The binder covers a largely helical surface on a helix-turn-helix protein from Flavobacterium, where aromatic and aliphatic side chains form a hydrophobic patch bordered by small polar residues and a glutamate. None of these binders has been made or tested, so all structures and outcomes are computed.

Target sequence: MNMVIGNKLKNLRKDKNMSQEQVADFLNISQSAYARMERGESTSWASHFTKICELFEIAPEELVKKEIVNDTEN

Starting minibinder, 78 residues: SPPPATLKELILLLRGVIVAYPEAKDETKELIRLVESGKKADLREAARRAAKLAEESRDLNEFAHTAFDYFVKAVRQH

Predicted structure:
């Protein structure tokens, strides 16, 4: 799950054409702390969950939704 | 410098848990209802139930475990 959210964060950030530093600034954390979230190496995303949804303008349900559903898993 | 999570912010997190951990969907919806009541006794009950859910989910769903554990700590500060 941490890797799933990390990949989602990366894709959302790329879609908005933002650097890791720009997202980290919005969340009021260091760039390295944010980079760890994208790599699935941090659980601190839970404390920033609402701001993440706000920044990327998505619902909580969409943020946690699996991104790989399009890979024809069946 | 950001303030601690508000109860409204915790409800948004629980909405994510419902999707990520549907096994506890009904229990998680009850947590949301308890928080929405605004009563201190309901917040204490929500913390107690969330502590059990955090324990039960530990080896089953990492997102749910992390979210419930964080929720318990945040609610107890109110």
């Amino acid at each position: 799950m941490n890797m799933v959210i990390g990949n989602k964060l990366k894709n959302l950030r790329k879609d908005k054409n933002m650097s890791q530093e720009q997202v980290a600034d919005f969340l009021n954390i260091s760039q390295s702390a944010y980079a760890r979230m994208e790599r699935g190496e941090s659980t601190s995303w839970a404390s920033h969950f609402t701001k993440i949804c706000e920044l990327f303008e998505i619902a909580p349900e969409e943020l946690v939704k699996k991104e790989i559903v399009n890979d024809t898993e069946n | 410098s950001p303030p601690p999570a508000t109860l409204k912010e915790l409800i948004l997190l629980l909405r994510g848990v419902i999707v990520a951990y549907p096994e506890a969907k009904d229990e998680t919806k009850e947590l949301i209802r308890l928080v929405e009541s605004g009563k201190k006794a309901d917040l204490r009950e929500a913390a107690r139930r969330a502590a059990k859910l955090a324990e039960e989910s530990r080896d089953l769903n990492e997102f749910a475990h992390t979210a419930f554990d964080y929720f318990v700590k945040a609610v107890r500060q109110h």

The binder starts with two helices at the interface. On helix 1, E9 hydrogen bonds to the backbone of target T50, R15 forms a salt bridge with target E61, and L12, L13 and V19 add hydrophobic contact. On helix 4, E62 hydrogen bonds to target N2, F63 nestles among target M1, I5, W45, F49 and V64, and T66 and Y70 cover target T43 and W45 to S47.

Trial 1 changes S to H at position 1, E to H at 62 and Y to L at 70. Predicted affinity decreases sharply, and the binder cannot be placed reliably. Leucine may replace the tyrosine ring poorly over target A46 and S47, or the bond to target N2 may be missed. The starting design stays.

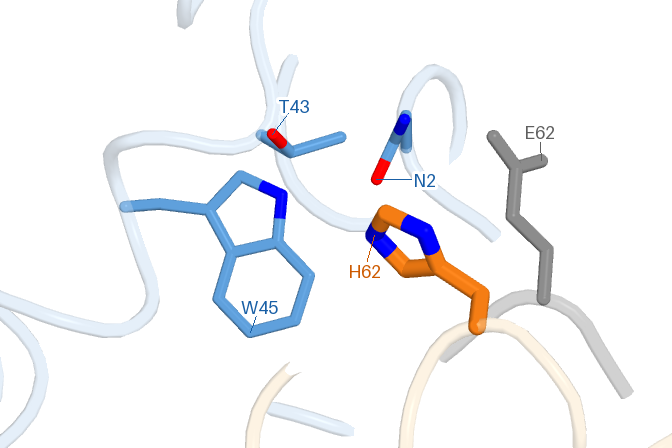
E to H at position 62, overlaid on the earlier pose, with the old side chain gray, the new orange, and target N2, T43 and W45 blue. The close-ups each come from a single predicted structure, whose polar contacts are dashed; a bond that most other predictions lack is treated as absent in the text.

Trial 2 changes S to Q at position 1, E to D at 9 and F to V at 63. A large predicted gain makes this the best design so far. The shorter D9 still hydrogen bonds to target T50, though no longer to its backbone, and V63 reaches only target I5 and W45. Binder E62 now meets target M1 and bonds to the backbone of target N2. The helices may seat better, but no change can be credited alone.

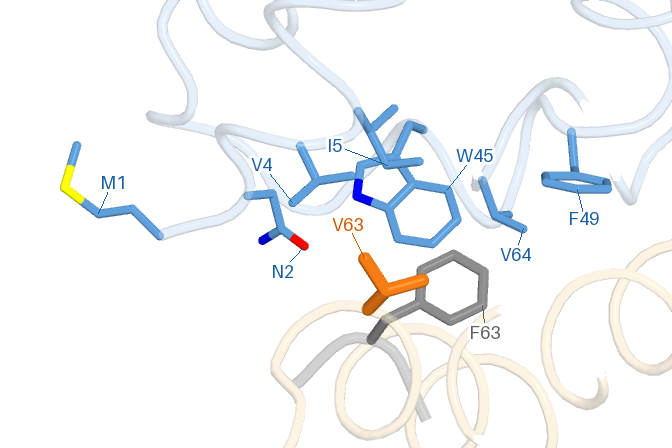
F to V at position 63, among target I5, W45, F49 and V64.

Trial 3 changes R to K at position 15, E to D at 62 and T to E at 66. Predicted binding is much weaker, with no dependable pose, and the changes are dropped. Shorter side chains may struggle to reach target E61 and N2, while binder E66 would bring charge against target W45.

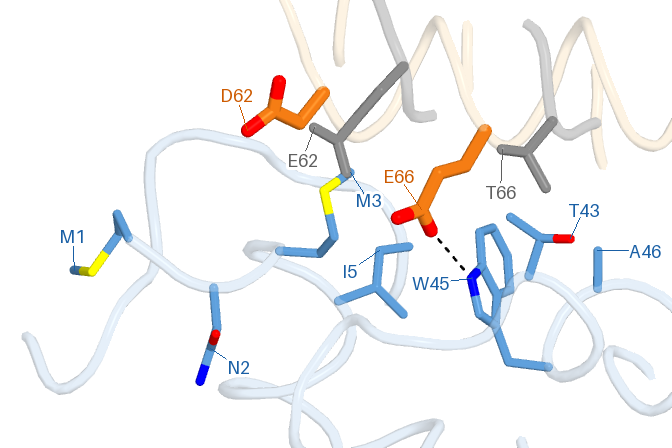
T to E at position 66 and E to D at 62, near target N2, T43 and W45.

Trial 4 changes V to F at position 63, H to F at 65 and Y to H at 70. A large predicted loss rules it out. Binder F63 regains target F49 and V64, F65 has no steady partner, and H70 still lies against target A46 and S47. These contacts do not explain the loss.

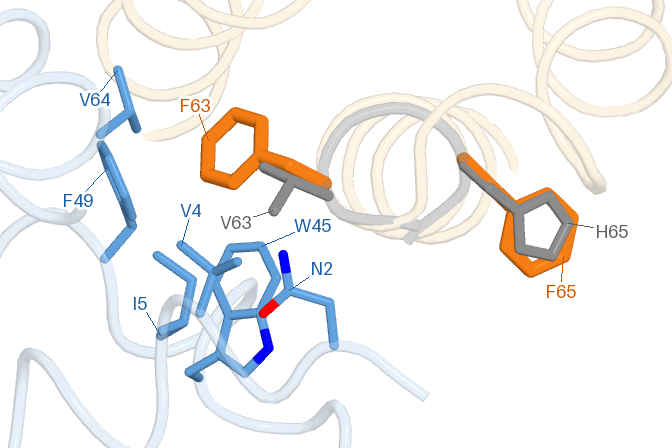
V to F at position 63 and H to F at 65, with target W45, F49 and V64.

Trial 5 changes R to N at position 15, E to L at 62 and Y to N at 70. It is expected to be a far weaker binder and is discarded. Its placement is uncertain, but asparagine offers neither a charge for target E61 nor a ring to cover target A46 and S47.

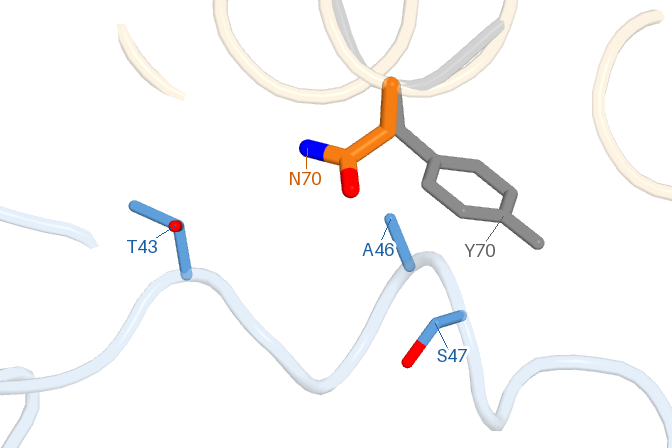
Y to N at position 70, overlaid on the earlier pose beside target A46 and S47.

Trial 6 changes L to I at position 12 and R to E at 15. Predicted affinity decreases greatly, so trial 2 still leads. No clear pose emerges. Glutamate would probably repel target E61, and isoleucine, branched near the backbone, may fit target T50 and P60 less well.

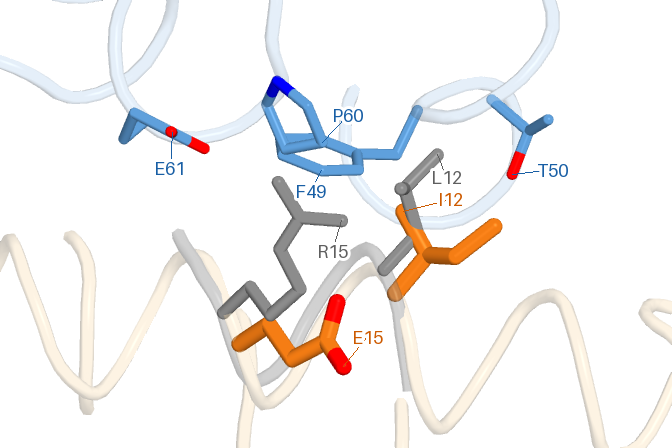
L to I at position 12 and R to E at 15, near target T50, P60 and E61.

Trial 7 changes V to F at position 63, T to V at 66 and R to K at 76. Predicted binding is stronger, and all three are kept. Binder F63 trades target I5 for F49 and V64 while retaining W45. Binder V66 meets target T43 and W45 as threonine did, and position 76 remains off the interface. Since F63 also appears in trial 4, its value may depend on its neighbours; replacing a hydroxyl with a methyl beside the target tryptophan plausibly helps.

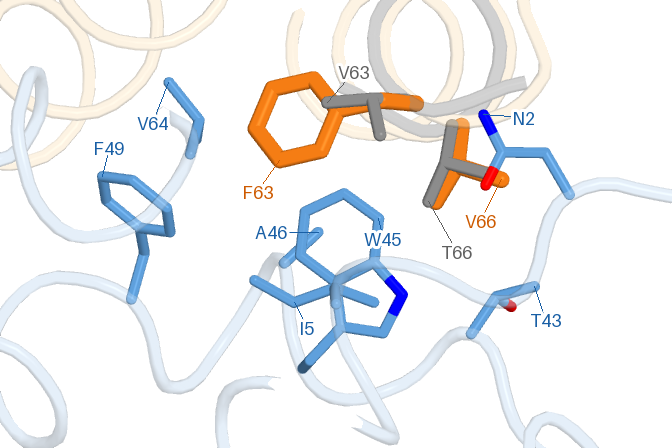
V to F at position 63 and T to V at 66, with target T43, W45 and F49.

Trial 8 changes D to N at position 9, A to V at 20 and E to L at 62. The predicted loss is large, and none is kept. With no trustworthy pose, the causes are tentative: asparagine may alter the bond to target T50, valine may crowd target V64, and leucine's side chain cannot hydrogen bond to target N2.

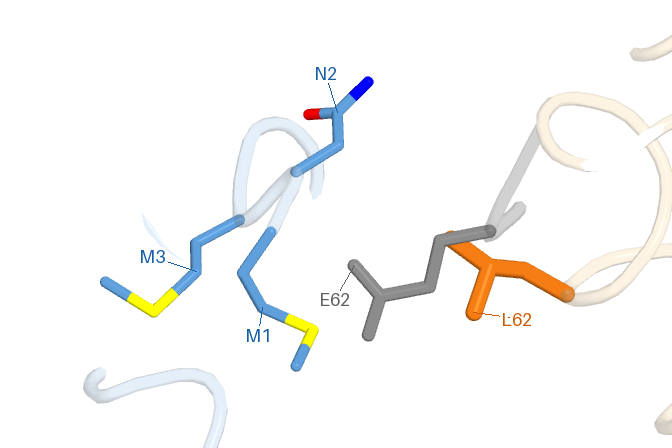
E to L at position 62, overlaid on the earlier pose beside target M1, N2 and M3.

Trial 9 changes Q to S at position 1 and G to Y at 16. Predicted binding is far weaker, leaving trial 7 ahead. Binder G16 just grazes target F49, P60 and V64. The new pose is unresolved, but a tyrosine in that narrow space would probably force the surfaces apart.

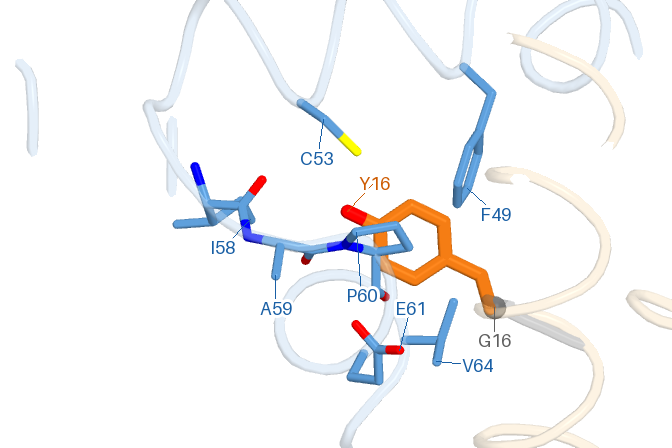
G to Y at position 16, overlaid on the earlier pose near target F49, P60 and V64.

Trial 10 changes L to I at position 10 and H to F at 65. Predicted affinity increases, making this the best design so far. Neither position steadily touches the target before or after. Yet binder K8 now meets target T50, binder D9 adds a bond to that residue's backbone, and binder L12 reaches target F49. This suggests an indirect effect through the binder's own packing.

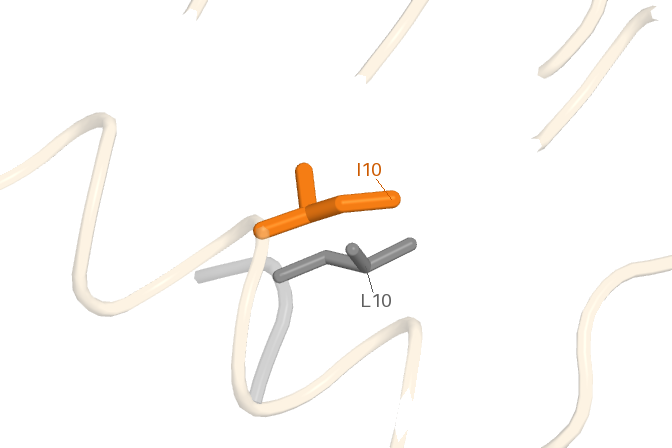
L to I at position 10, with no target residue close enough to draw.

Trial 11 changes D to Q at position 9, L to Y at 60 and F to V at 63. It brings a large predicted loss, lacks a settled pose and is set aside. The longer glutamine may disrupt the bonds to target T50, and tyrosine may crowd target M1. Binder V63 is tolerated in trial 2, so it is hard to blame alone.

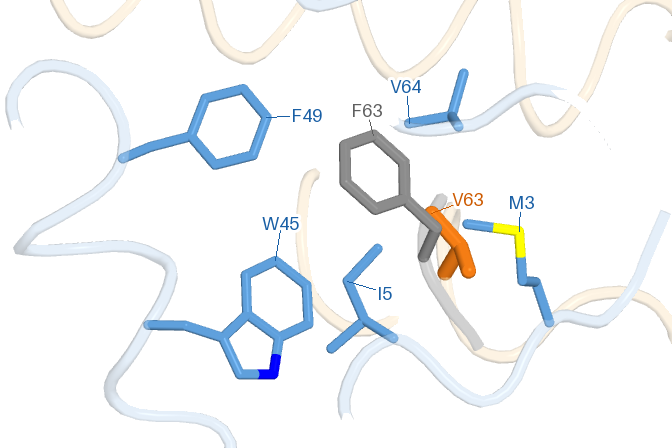
F to V at position 63, overlaid on the earlier pose among target I5, W45 and F49.

Trial 12 changes L to R at position 13, N to W at 61 and F to I at 63. Predicted affinity decreases steeply, and the changes are dropped. Although the pose is uncertain, arginine would put charge where leucine covers target W45, A46 and F49. Added bulk beside target M1 and the missing binder ring may also hurt.

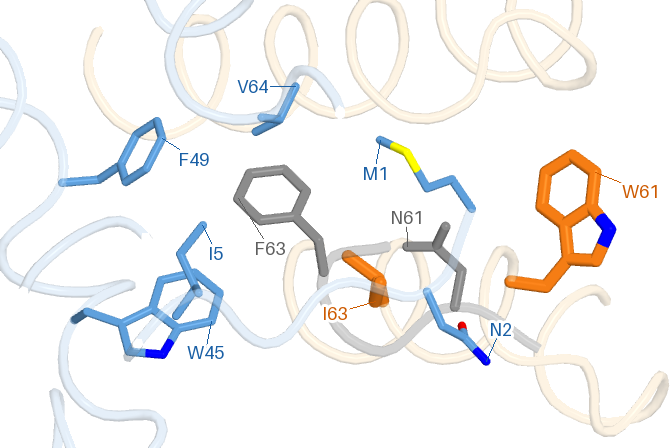
F to I at position 63 and N to W at 61, overlaid on the earlier pose near target M1 and W45.

Trial 13 changes L to R at position 12, R to K at 15 and E to N at 62. Expected to be a much weaker binder, it is rejected. No reliable pose is found. Arginine probably suits target F49 and P60 less than leucine does, and lysine may not reproduce the salt bridge to target E61.

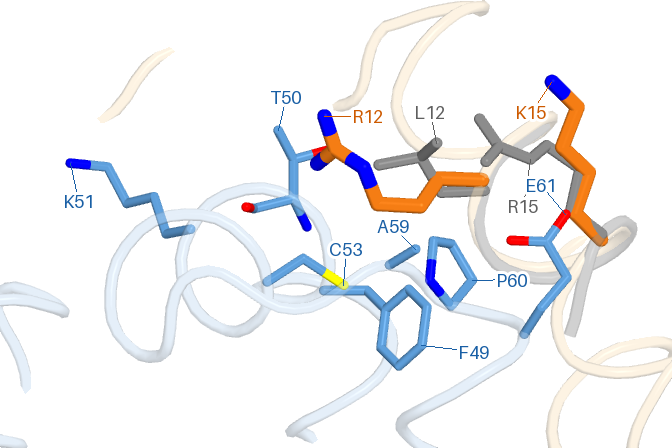
L to R at position 12 and R to K at 15, overlaid on the earlier pose near target P60 and E61.

Trial 14 changes Y to F at position 21 and E to I at 62. Predicted binding is much weaker, with no clear placement, and neither is kept. The old contacts explain little: binder Y21 has no steady partner, and E62 now only brushes target N2, M3 and V4.

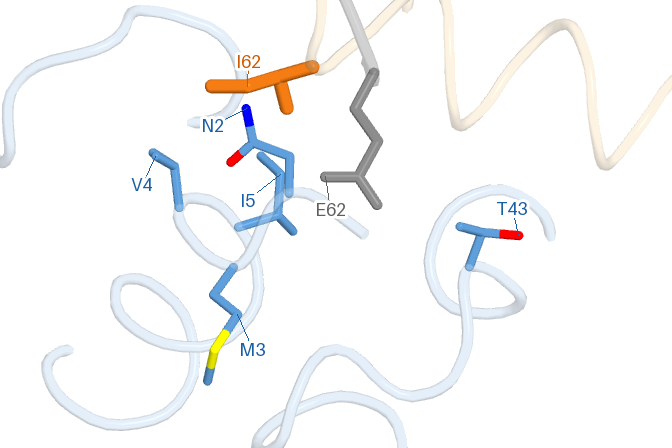
E to I at position 62, near target N2, M3 and V4.

Trial 15 changes L to S at position 12, L to F at 13 and E to A at 62. A large predicted loss leaves trial 10 ahead. The pose is doubtful, but serine would give up hydrophobic contact with target F49 and P60, and phenylalanine may be too bulky beside target W45 and A46.

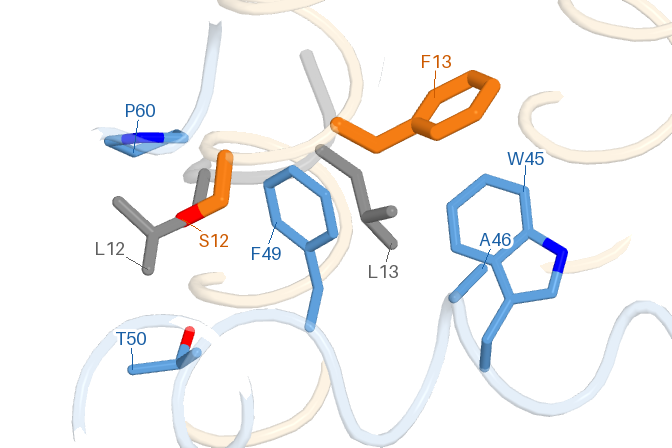
L to F at position 13 and L to S at 12, with target W45, F49 and P60.

Trial 16 changes E to Q at position 23, E to L at 62 and F to L at 63. Predicted affinity decreases sharply, and the variant, which has no firm pose, is discarded. Binder E23 has no steady target contact to lose, whereas L63 may underfill the space among target I5, W45, F49 and V64.

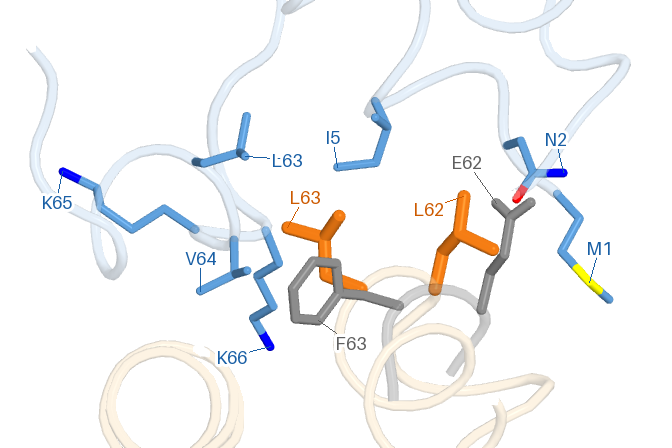
F to L at position 63 and E to L at 62, near target N2, I5 and V64.

Trial 17 changes K to E at position 8, D to E at 9 and L to Y at 60. Predicted binding is far weaker, and nothing carries forward. Placement is uncertain, but binder K8 and D9 both engage target T50, so reversing one's charge and lengthening the other may upset that contact.

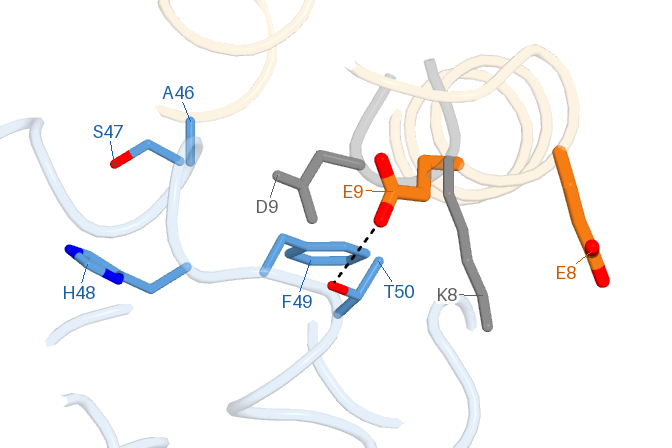
D to E at position 9 and K to E at 8, near target F49 and T50.

The best design overall comes from trial 10 and is expected to be a much stronger binder than the start: QPPPATLKDIILLLRGVIVAYPEAKDETKELIRLVESGKKADLREAARRAAKLAEESRDLNEFAFVAFDYFVKAVKQH

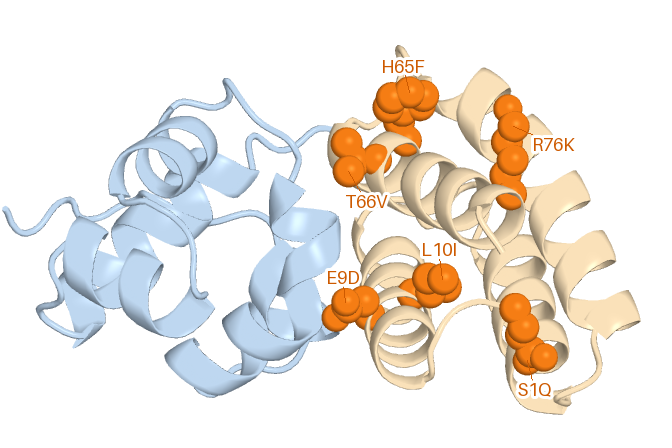
The final complex, target pale blue and binder pale orange, with side chains that differ from the start as orange spheres.

The predictions favor hydrophobic cover for target W45, F49, P60 and V64, supplied by binder leucines at 12 and 13, small nonpolar residues at 19 and 20, and phenylalanine at 63 alongside valine at 66. At the edges, they favor a short aspartate at 9 for target T50, arginine at 15 for target E61, and tyrosine at 70 over target A46 and S47. Binder I10 and F65 appear to help indirectly as a pair.

Because changes always come in groups, each preference is an inference. The predictions argue against charge at binder positions 12, 13 or 66, bulk at 16 and an acid at 15. They also favor keeping binder E62: its final contacts are light, but every variant replacing it shows a large predicted loss.